The target is a DUF2829 domain-containing protein from Negativicutes.

Target sequence: MELKEGLLGFDTAIQLLKDDCKVTREKWVEQGKFIVYQKGYPKGIPCNKNTAEAWGLNEGDLFICNPYLQVRNEDGSHSMYSPSSDDVLAEDWCLYLTDDELAFNGLI

Starting nanobody, numbered sequentially along the chain: EVQLQASGGGFVQPGGSLRLSCAASGYTRNILVMGWFRQAPGKEREFVSAIQLYGSGTTYYADSVKGRFTISRDNSKNTVYLQMNSLRAEDTATYYCAPIGVSRSSRGGAREDYWGQGTQVTVSS

Predicted starting complex, target first:
Amino acid sequence: MELKEGLLGFDTAIQLLKDDCKVTREKWVEQGKFIVYQKGYPKGIPCNKNTAEAWGLNEGDLFICNPYLQVRNEDGSHSMYSPSSDDVLAEDWCLYLTDDELAFNGLI
Amino acid sequence: EVQLQASGGGFVQPGGSLRLSCAASGYTRNILVMGWFRQAPGKEREFVSAIQLYGSGTTYYADSVKGRFTISRDNSKNTVYLQMNSLRAEDTATYYCAPIGVSRSSRGGAREDYWGQGTQVTVSS
């Protein structure tokens, strides 16, 4: 493989997400914003009180959770990530890799 | 299959400089971060520097080498470099380059993962 000099496109960002890497855009780095791939729970996950009330289930009932993308927002909250056309067409995708992430991966 | 070849080591006096090279060949498609590591006799292997191979090319350095070492890449040659300046006796070691696993699911898989035989750097007056 040739080493590329440019930034990454969304197609490569998706491959990295499926490899359990955190991805971000260059313009998001100062915001601390990044995306992860949530693999879901094909055998189900026990619902908490809020989910049980919303769905008409009993707390602890299993519900299947499909895979999806999560974004860490600037304020530290997490939500479902839906890419905009700008995101899909962007070429400034990159790895979200801080000193803390290096320590998590056993480098420091 | 990926093959990494570290080279450029040698004998230098304190204060001297060397440039190490890490040439990659074979299937390198999945290498996202390249790192330099070193091991002195009787010591554990330690992290020296790393560079992201895609995107902006963010670089990382161990505190012991910051300001003296510079990691860089040449995409046209599939090669990563480590420019070592102001060398000291404590920099004496065998230097290795290796891909760095950044996947959360393979966190522990990189612990024994270095490629090639390394290159010896000896700093002595």
């Amino acid at each position: 493989m040739e080493l590329k000099e440019g930034l990454l496109g969304f197609d490569t960002a998706i491959q990295l997400l499926k490899d359990d890497c955190k991805v971000t855009r260059e313009k998001w780095v100062e915001q601390g914003k990044f995306i992860v791939y949530q693999k879901g729970y094909p055998k189900g996950i026990p619902c908490n009180k809020n989910t049980a009330e919303a769905w008409g289930l009993n707390e602890g009932d299993l519900f299947i959770c499909n895979p999806y993308l999560q974004v860490r927002n600037e304020d530290g909250s997490h939500s479902m990530y839906s890419p905009s056309s700008d995101d899909v067409l962007a070429e400034d995708w990159c790895l979200y890799l801080t000193d803390d992430e290096l320590a998590f991966n056993g480098l420091i | 299959e990926v093959q990494l070849q570290a080279s450029g080591g040698g004998f230098v006096q304190p204060g001297g400089s060397l440039r190490l090279s890490c040439a990659a060949s074979g299937y390198t498609r999945n290498i996202l971060v390249m790192g330099w590591f070193r091991q002195a006799p009787g010591k554990e292997r330690e992290f020296v520097s790393a560079i992201q191979l895609y995107g902006s090319g963010t670089t990382y350095y161990a505190d012991s080498v910051k300001g003296r070492f510079t990691i860089s890449r040449d995409n046209s040659k599939n090669t990563v470099y480590l420019q070592m300046n102001s060398l000291r006796a404590e920099d004496t070691a065998t230097y290795y380059c290796a891909p760095i696993g950044v996947s959360r699911s393979s966190r522990g898989g990189a612990r024994e993962d270095y490629w090639g035989q390394g290159t010896q750097v000896t700093v002595s007056s």

All structures and binding effects described here were computed, not measured.

## Variant 1: Y54L/G101A

Swapping in Y54L/G101A left the nanobody a stronger predicted binder. In CDR2, Y54 had rested against the target's M1, K4 and L8. The leucine kept L8 and reached L16, a hydrophobic pairing that plausibly suits an aliphatic side chain. In CDR3, A101 only grazed target N105, as the glycine had.

Elsewhere, binder R104 moved away from the like charge of target K22, while hydrogen bonds were lost from the binder's S56 backbone to target E26 and from its N75 to the target's K4 backbone. Neither substitution could be credited alone, and both entered the working design.

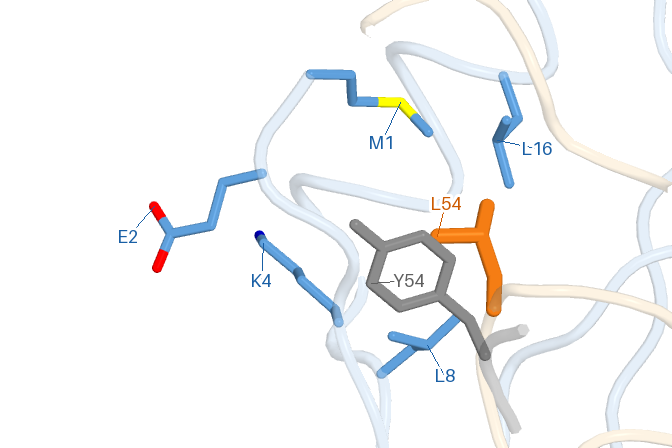
Y54L beside target M1, K4, L8 and L16, with the old side chain gray, the new one orange and target residues blue. Here and below, any dashes link polar atoms that lie close in one sampled model; some don't hold up in repeat predictions, and the text doesn't count them.

## Variant 2: Q52Y

With Q52Y, the binder was predicted to hold the target much less firmly. Q52, in CDR2, had lain against target L95. The variant could not be placed reliably, but a rigid aromatic ring may have been too bulky there.

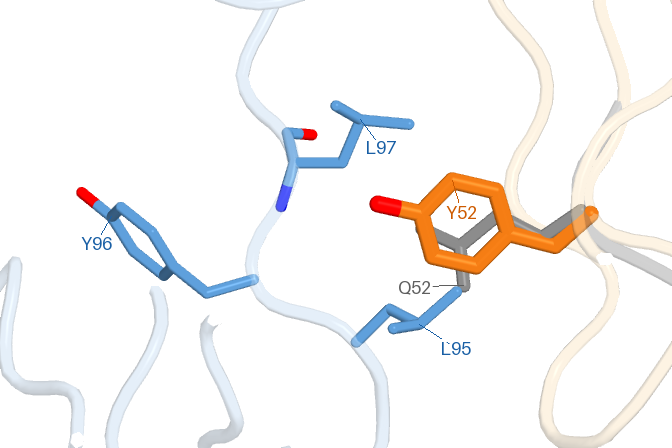
Q52Y overlaid on the earlier pose, near target L95, Y96 and L97.

## Variant 3: Q52V

With Q52V, the modelled grip was worse, and the binding mode again uncertain. Valine is short, branched and nonpolar. Since both a larger and a smaller residue fell short, glutamine's flexible reach toward target L95, or its amide, probably mattered.

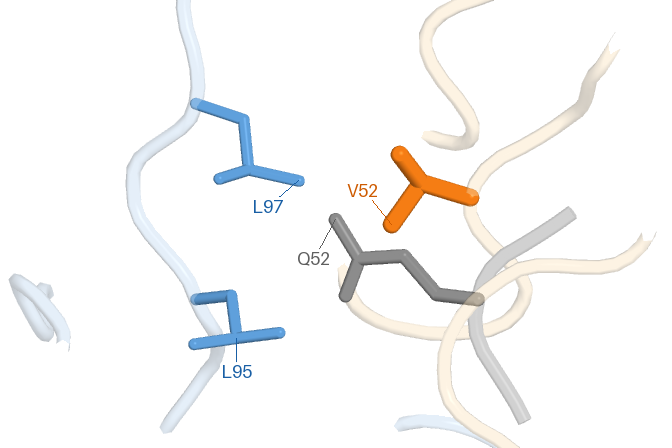
Q52V beside target L95 and L97.

## Variant 4: G55L

Introducing G55L made for a much weaker predicted binder, with no dependable placement. The backbone of G55, in CDR2, had hydrogen-bonded to that of target G6. Such a close approach may leave no room for a side chain, or need a conformation that only glycine adopts easily.

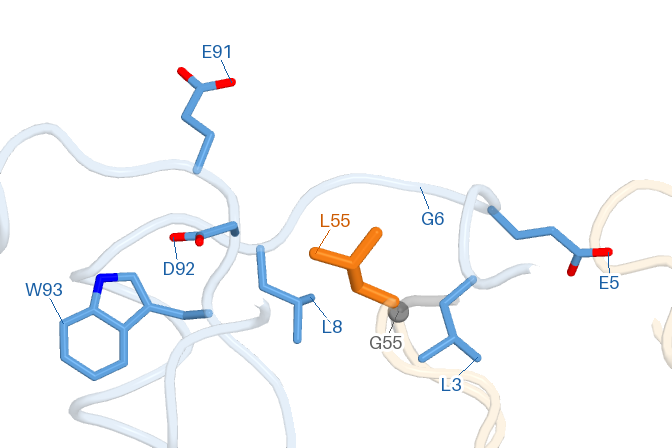
G55L among target L3, E5, G6, L8 and W93.

## Variant 5: L53D

With L53D, the computed hold on the target loosened sharply. L53, also in CDR2, had made a leucine-to-leucine contact with target L3. No trustworthy geometry emerged, but aspartate would remove that hydrophobic surface and put a charge against a nonpolar partner.

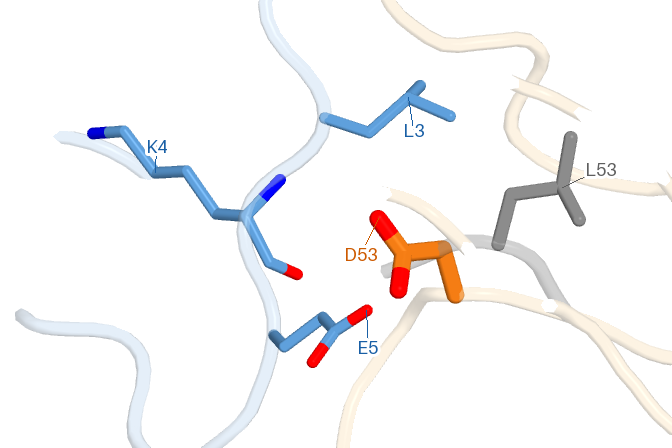
L53D overlaid on the earlier pose, near target L3, K4 and E5.

## Variant 6: S56T

With S56T, the binder was predicted to grip the target far better. S56, in CDR2, had hydrogen-bonded to target E26, whereas the threonine in this model merely brushed target G6. Binder N75, in the framework, gained a hydrogen bond to target E5, and binder L32 eased away from target L16.

These shifts hardly explained so large a gain. Threonine keeps the hydroxyl and adds a β-methyl group, which may have steadied the loop. S56T joined the working design.

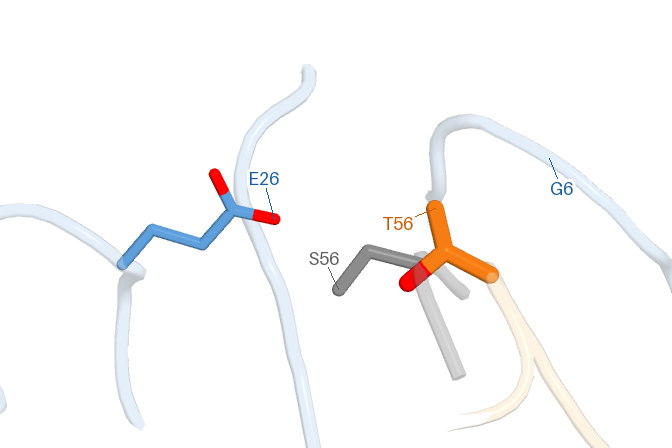
S56T beside target G6 and E26.

## Variant 7: R29M/G55D

Swapping in R29M/G55D greatly weakened predicted binding and left the complex ill-defined. R29, in CDR1, had only skimmed target M1, while G55 by now made backbone hydrogen bonds with both K4 and G6 of the target. Losing the glycine was the likelier cause, given G55L, although R29M was not tested separately.

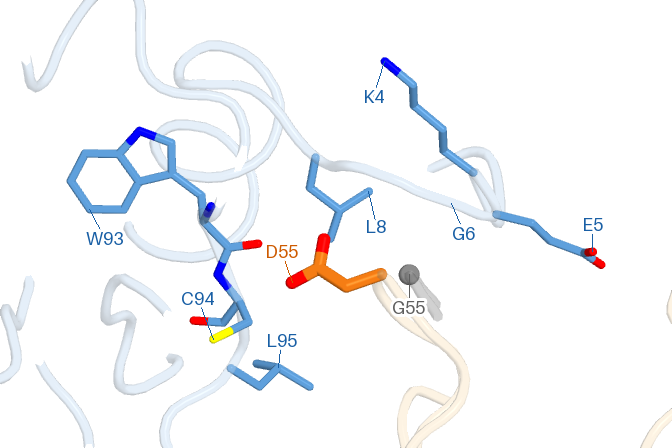
G55D overlaid on the earlier pose, near target K4, E5, G6 and L8.

## Variant 8: I100K/G109R

With I100K/G109R, the binder held the target far less firmly in the model, which found no convincing arrangement. Both positions lie in CDR3, where I100 had leaned on target L102 and G109 had no consistent partner. Lysine may have spoiled a hydrophobic contact, or arginine may have disturbed the loop's shape.

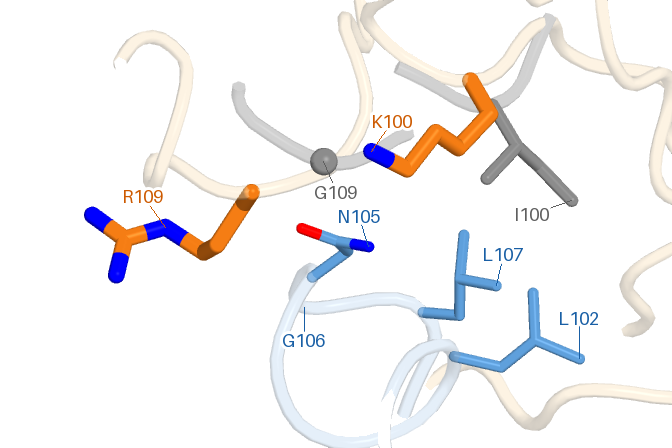
I100K/G109R overlaid on the earlier pose, near target L102, N105 and L107.

## Variant 9: L54F

With L54F, the expected grip was much worse, and the docking unreliable. L54 had nestled among the target's L3, K4, L8 and L16, and a flat ring may fit that spot less well. Simple exclusion by size seemed unlikely, since the starting design had accommodated tyrosine here.

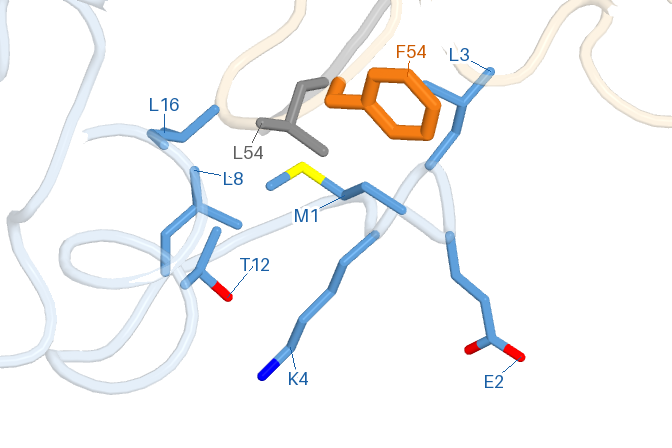
L54F overlaid on the earlier pose, near target L3, K4, L8 and L16.

## Variant 10: A110L

Substituting A110L left an about equally good predicted binder. A110, in CDR3, had made no lasting contact. The leucine reached I108 at the target's C-terminus, and binder E112 settled against target L107. Contacts with a chain end, which is often mobile, may be worth little, and the working design kept alanine.

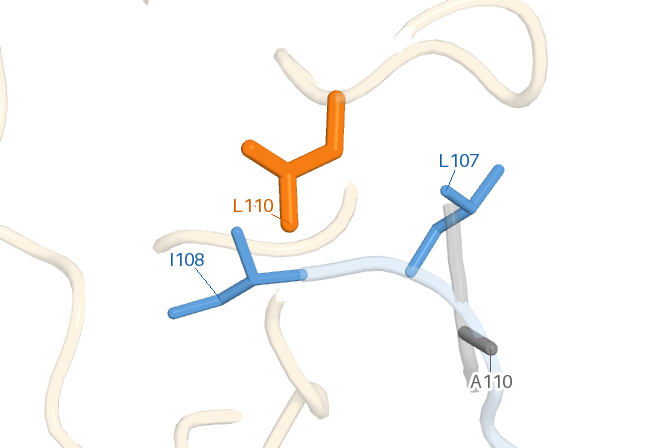
A110L near target L107 and I108, with the old binder overlaid on the new pose.

## Variant 11: G55L/A101V

With G55L/A101V, the predicted hold was far weaker, with no well-determined orientation. Leucine again replaced the glycine that paired with the backbone of target K4 and G6, while A101 had no regular partner. G55L had been costly alone, so this said little about valine beyond its failure to compensate.

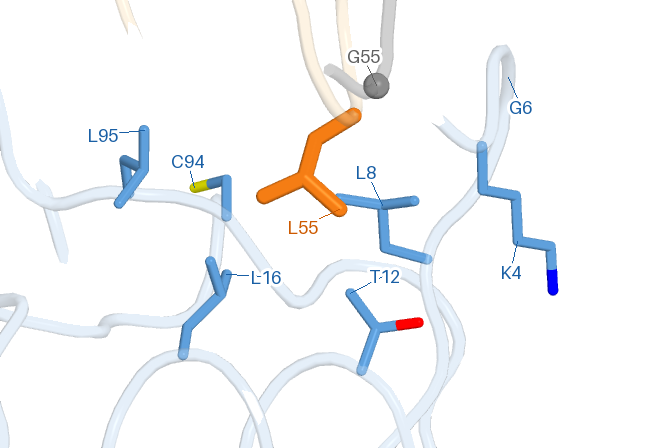
G55L overlaid on the earlier pose, near target K4, G6, L8 and L95.

## Variant 12: L32D

With L32D, the binder gripped far worse in the prediction, and its position became uncertain. L32, in CDR1, had been in only light contact with the target's M1, L3, L16 and C21. Those neighbours are all nonpolar, so a carboxylate would probably shed water there with nothing in return.

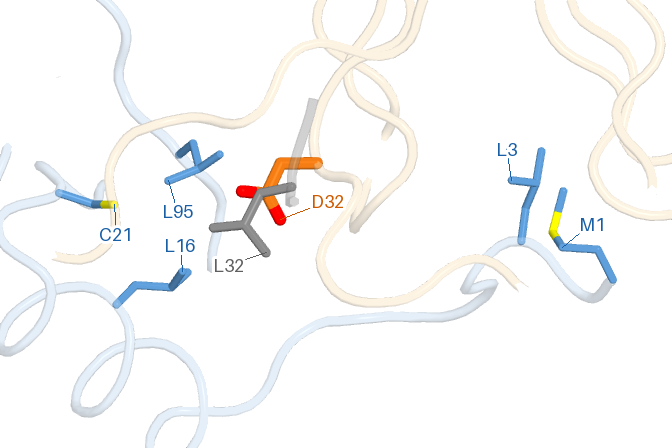
L32D among target M1, L3, L16, C21 and L95.

## Variant 13: L54M/I100E

Swapping in L54M/I100E gave a much weaker predicted binder that could not be positioned with confidence. Methionine replaced the branched leucine lying against target L3, K4, L8 and L16, and glutamate brought a charge to the contact with target L102. Either could have been responsible, though both charges tried at binder position 100 had now accompanied large losses.

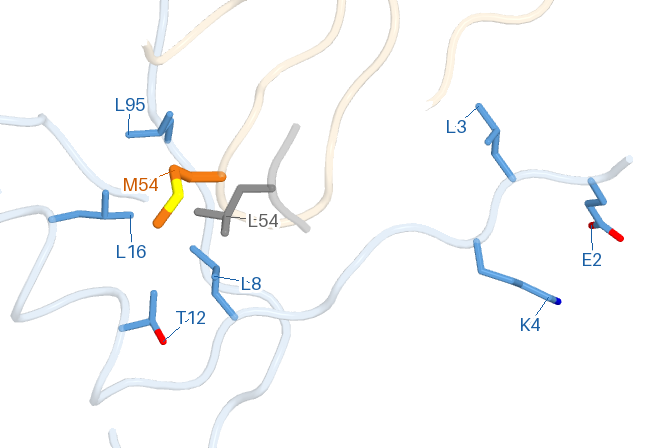
L54M among target L3, K4, L8 and L16.

## Variant 14: G55Y

With G55Y, the modelled hold fell steeply, and no credible complex formed. Like leucine and aspartate, tyrosine probably disrupted the backbone pairing with target K4 and G6. Aliphatic, acidic and aromatic replacements had all fared alike, suggesting a need for glycine itself.

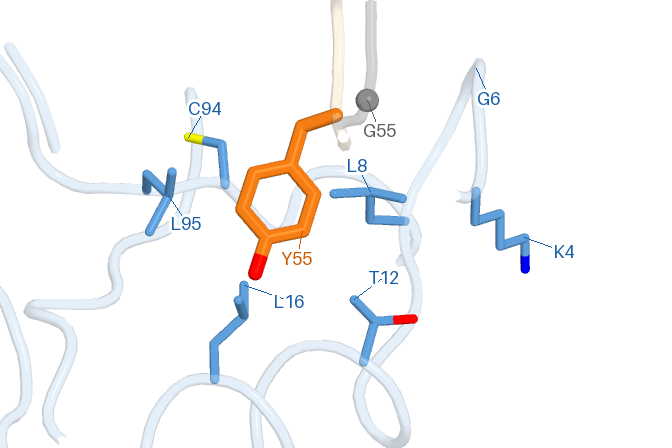
G55Y overlaid on the earlier pose, near target K4, G6, L8 and L16.

## Variant 15: L32I

With L32I, the computed grip was far worse, and the placement doubtful. The leucine's slight contacts with target M1, L3, L16 and C21 did not explain such sensitivity to an isomer. Hydrophobicity alone was evidently insufficient, and branching nearer the backbone may have altered CDR1.

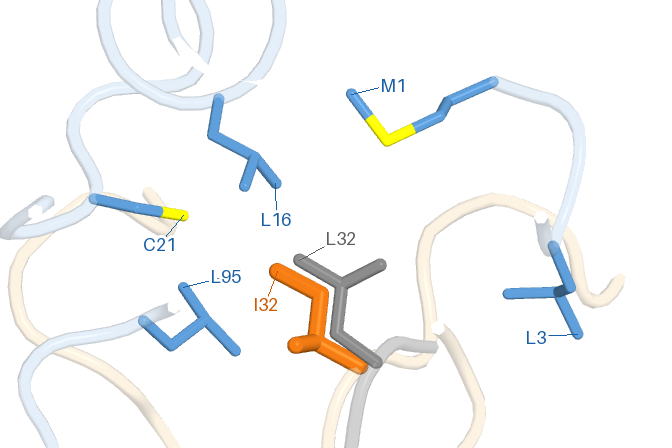
L32I overlaid on the earlier pose, near target M1, L3, L16 and C21.

## Variant 16: L32F/S103L

Introducing L32F/S103L left the nanobody a far weaker predicted binder. The phenylalanine pressed against target M1, L3, L16 and C21, which leucine had only grazed. In CDR3, however, L103 gave up the serine's hydrogen bond to the target's D19 backbone and scarcely reached D19 or D20.

The binder also shifted, separating its I100 from target L102 and its S105 from target D20. Either substitution may have moved it, and closer local packing did not make up the loss.

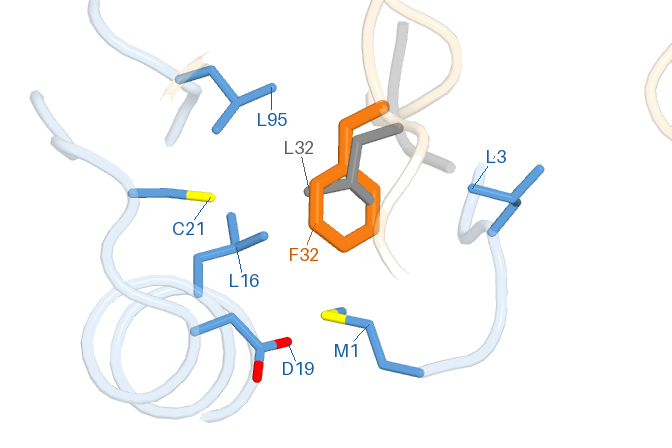
L32F among target M1, L3, L16, D19 and C21.

## Variant 17: T58L

With T58L, the binder was predicted to hold the target more firmly. T58, in CDR2, had lacked a stable partner, whereas the longer leucine lay against the target's helical E26 and strand residue C94. It probably buried additional surface beside the existing interface, and it was carried forward.

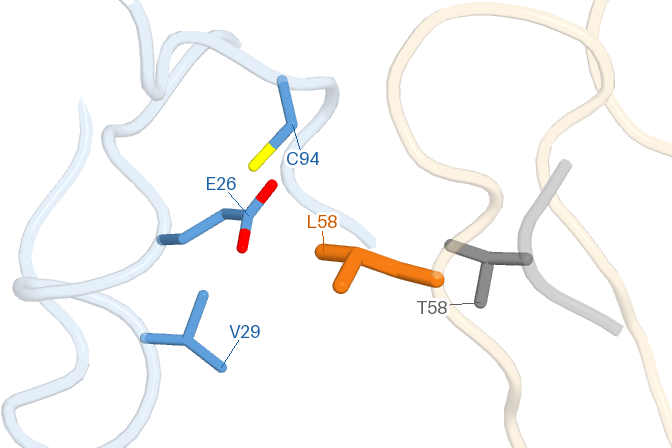
T58L beside target E26, V29 and C94.

## What the predictions favor

The best design carried Y54L/S56T/T58L/G101A. It was predicted to bind far better than the starting nanobody, with a confidently modelled interface.

Final sequence: EVQLQASGGGFVQPGGSLRLSCAASGYTRNILVMGWFRQAPGKEREFVSAIQLLGTGLTYYADSVKGRFTISRDNSKNTVYLQMNSLRAEDTATYYCAPIAVSRSSRGGAREDYWGQGTQVTVSS

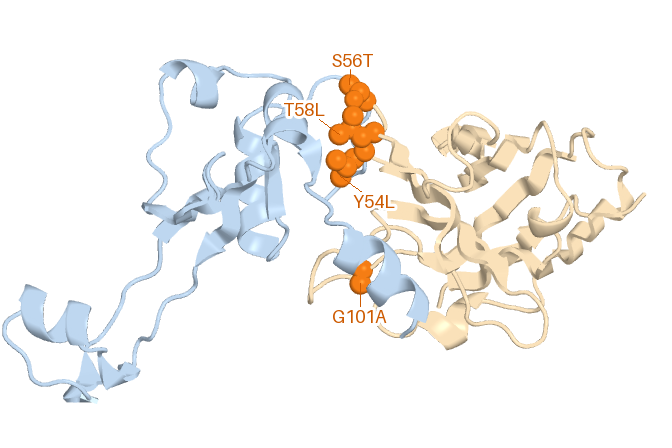
The final complex, with the target pale blue, the binder pale orange and side chains that differ from the start as orange spheres.

The predictions favored a closely fitted CDR2. Binder G55 paired with the backbone of target K4 and G6, flanked by L53 against target L3 and L54 against target L8. In the final model, binder Q52 hydrogen-bonded to the backbone of target L95, T56 bonded to the target's G6 backbone and E26, and L58 covered target E26 and C94.

The target's L95, L97 and L102 drew largely hydrophobic partners: the binder's L32, V33, F47, Y60, I100 and V102. Polar contacts completed the interface, with binder R73 forming a salt bridge to target E5, N75 hydrogen-bonding to the same glutamate, and S103 bonding to the target's D19 backbone.

On these predictions, a binder should keep glycine at 55, glutamine at 52, threonine at 56 and leucine at 32, 53, 54 and 58. Isoleucine at 100 and serine at 103 also look worth keeping, though they were changed only in pairs. The models disfavored any side chain tried at 55, charges facing the target's leucines, and even conservative hydrophobic swaps at 32 and 54, while extra contact with the target's C-terminus brought no clear benefit.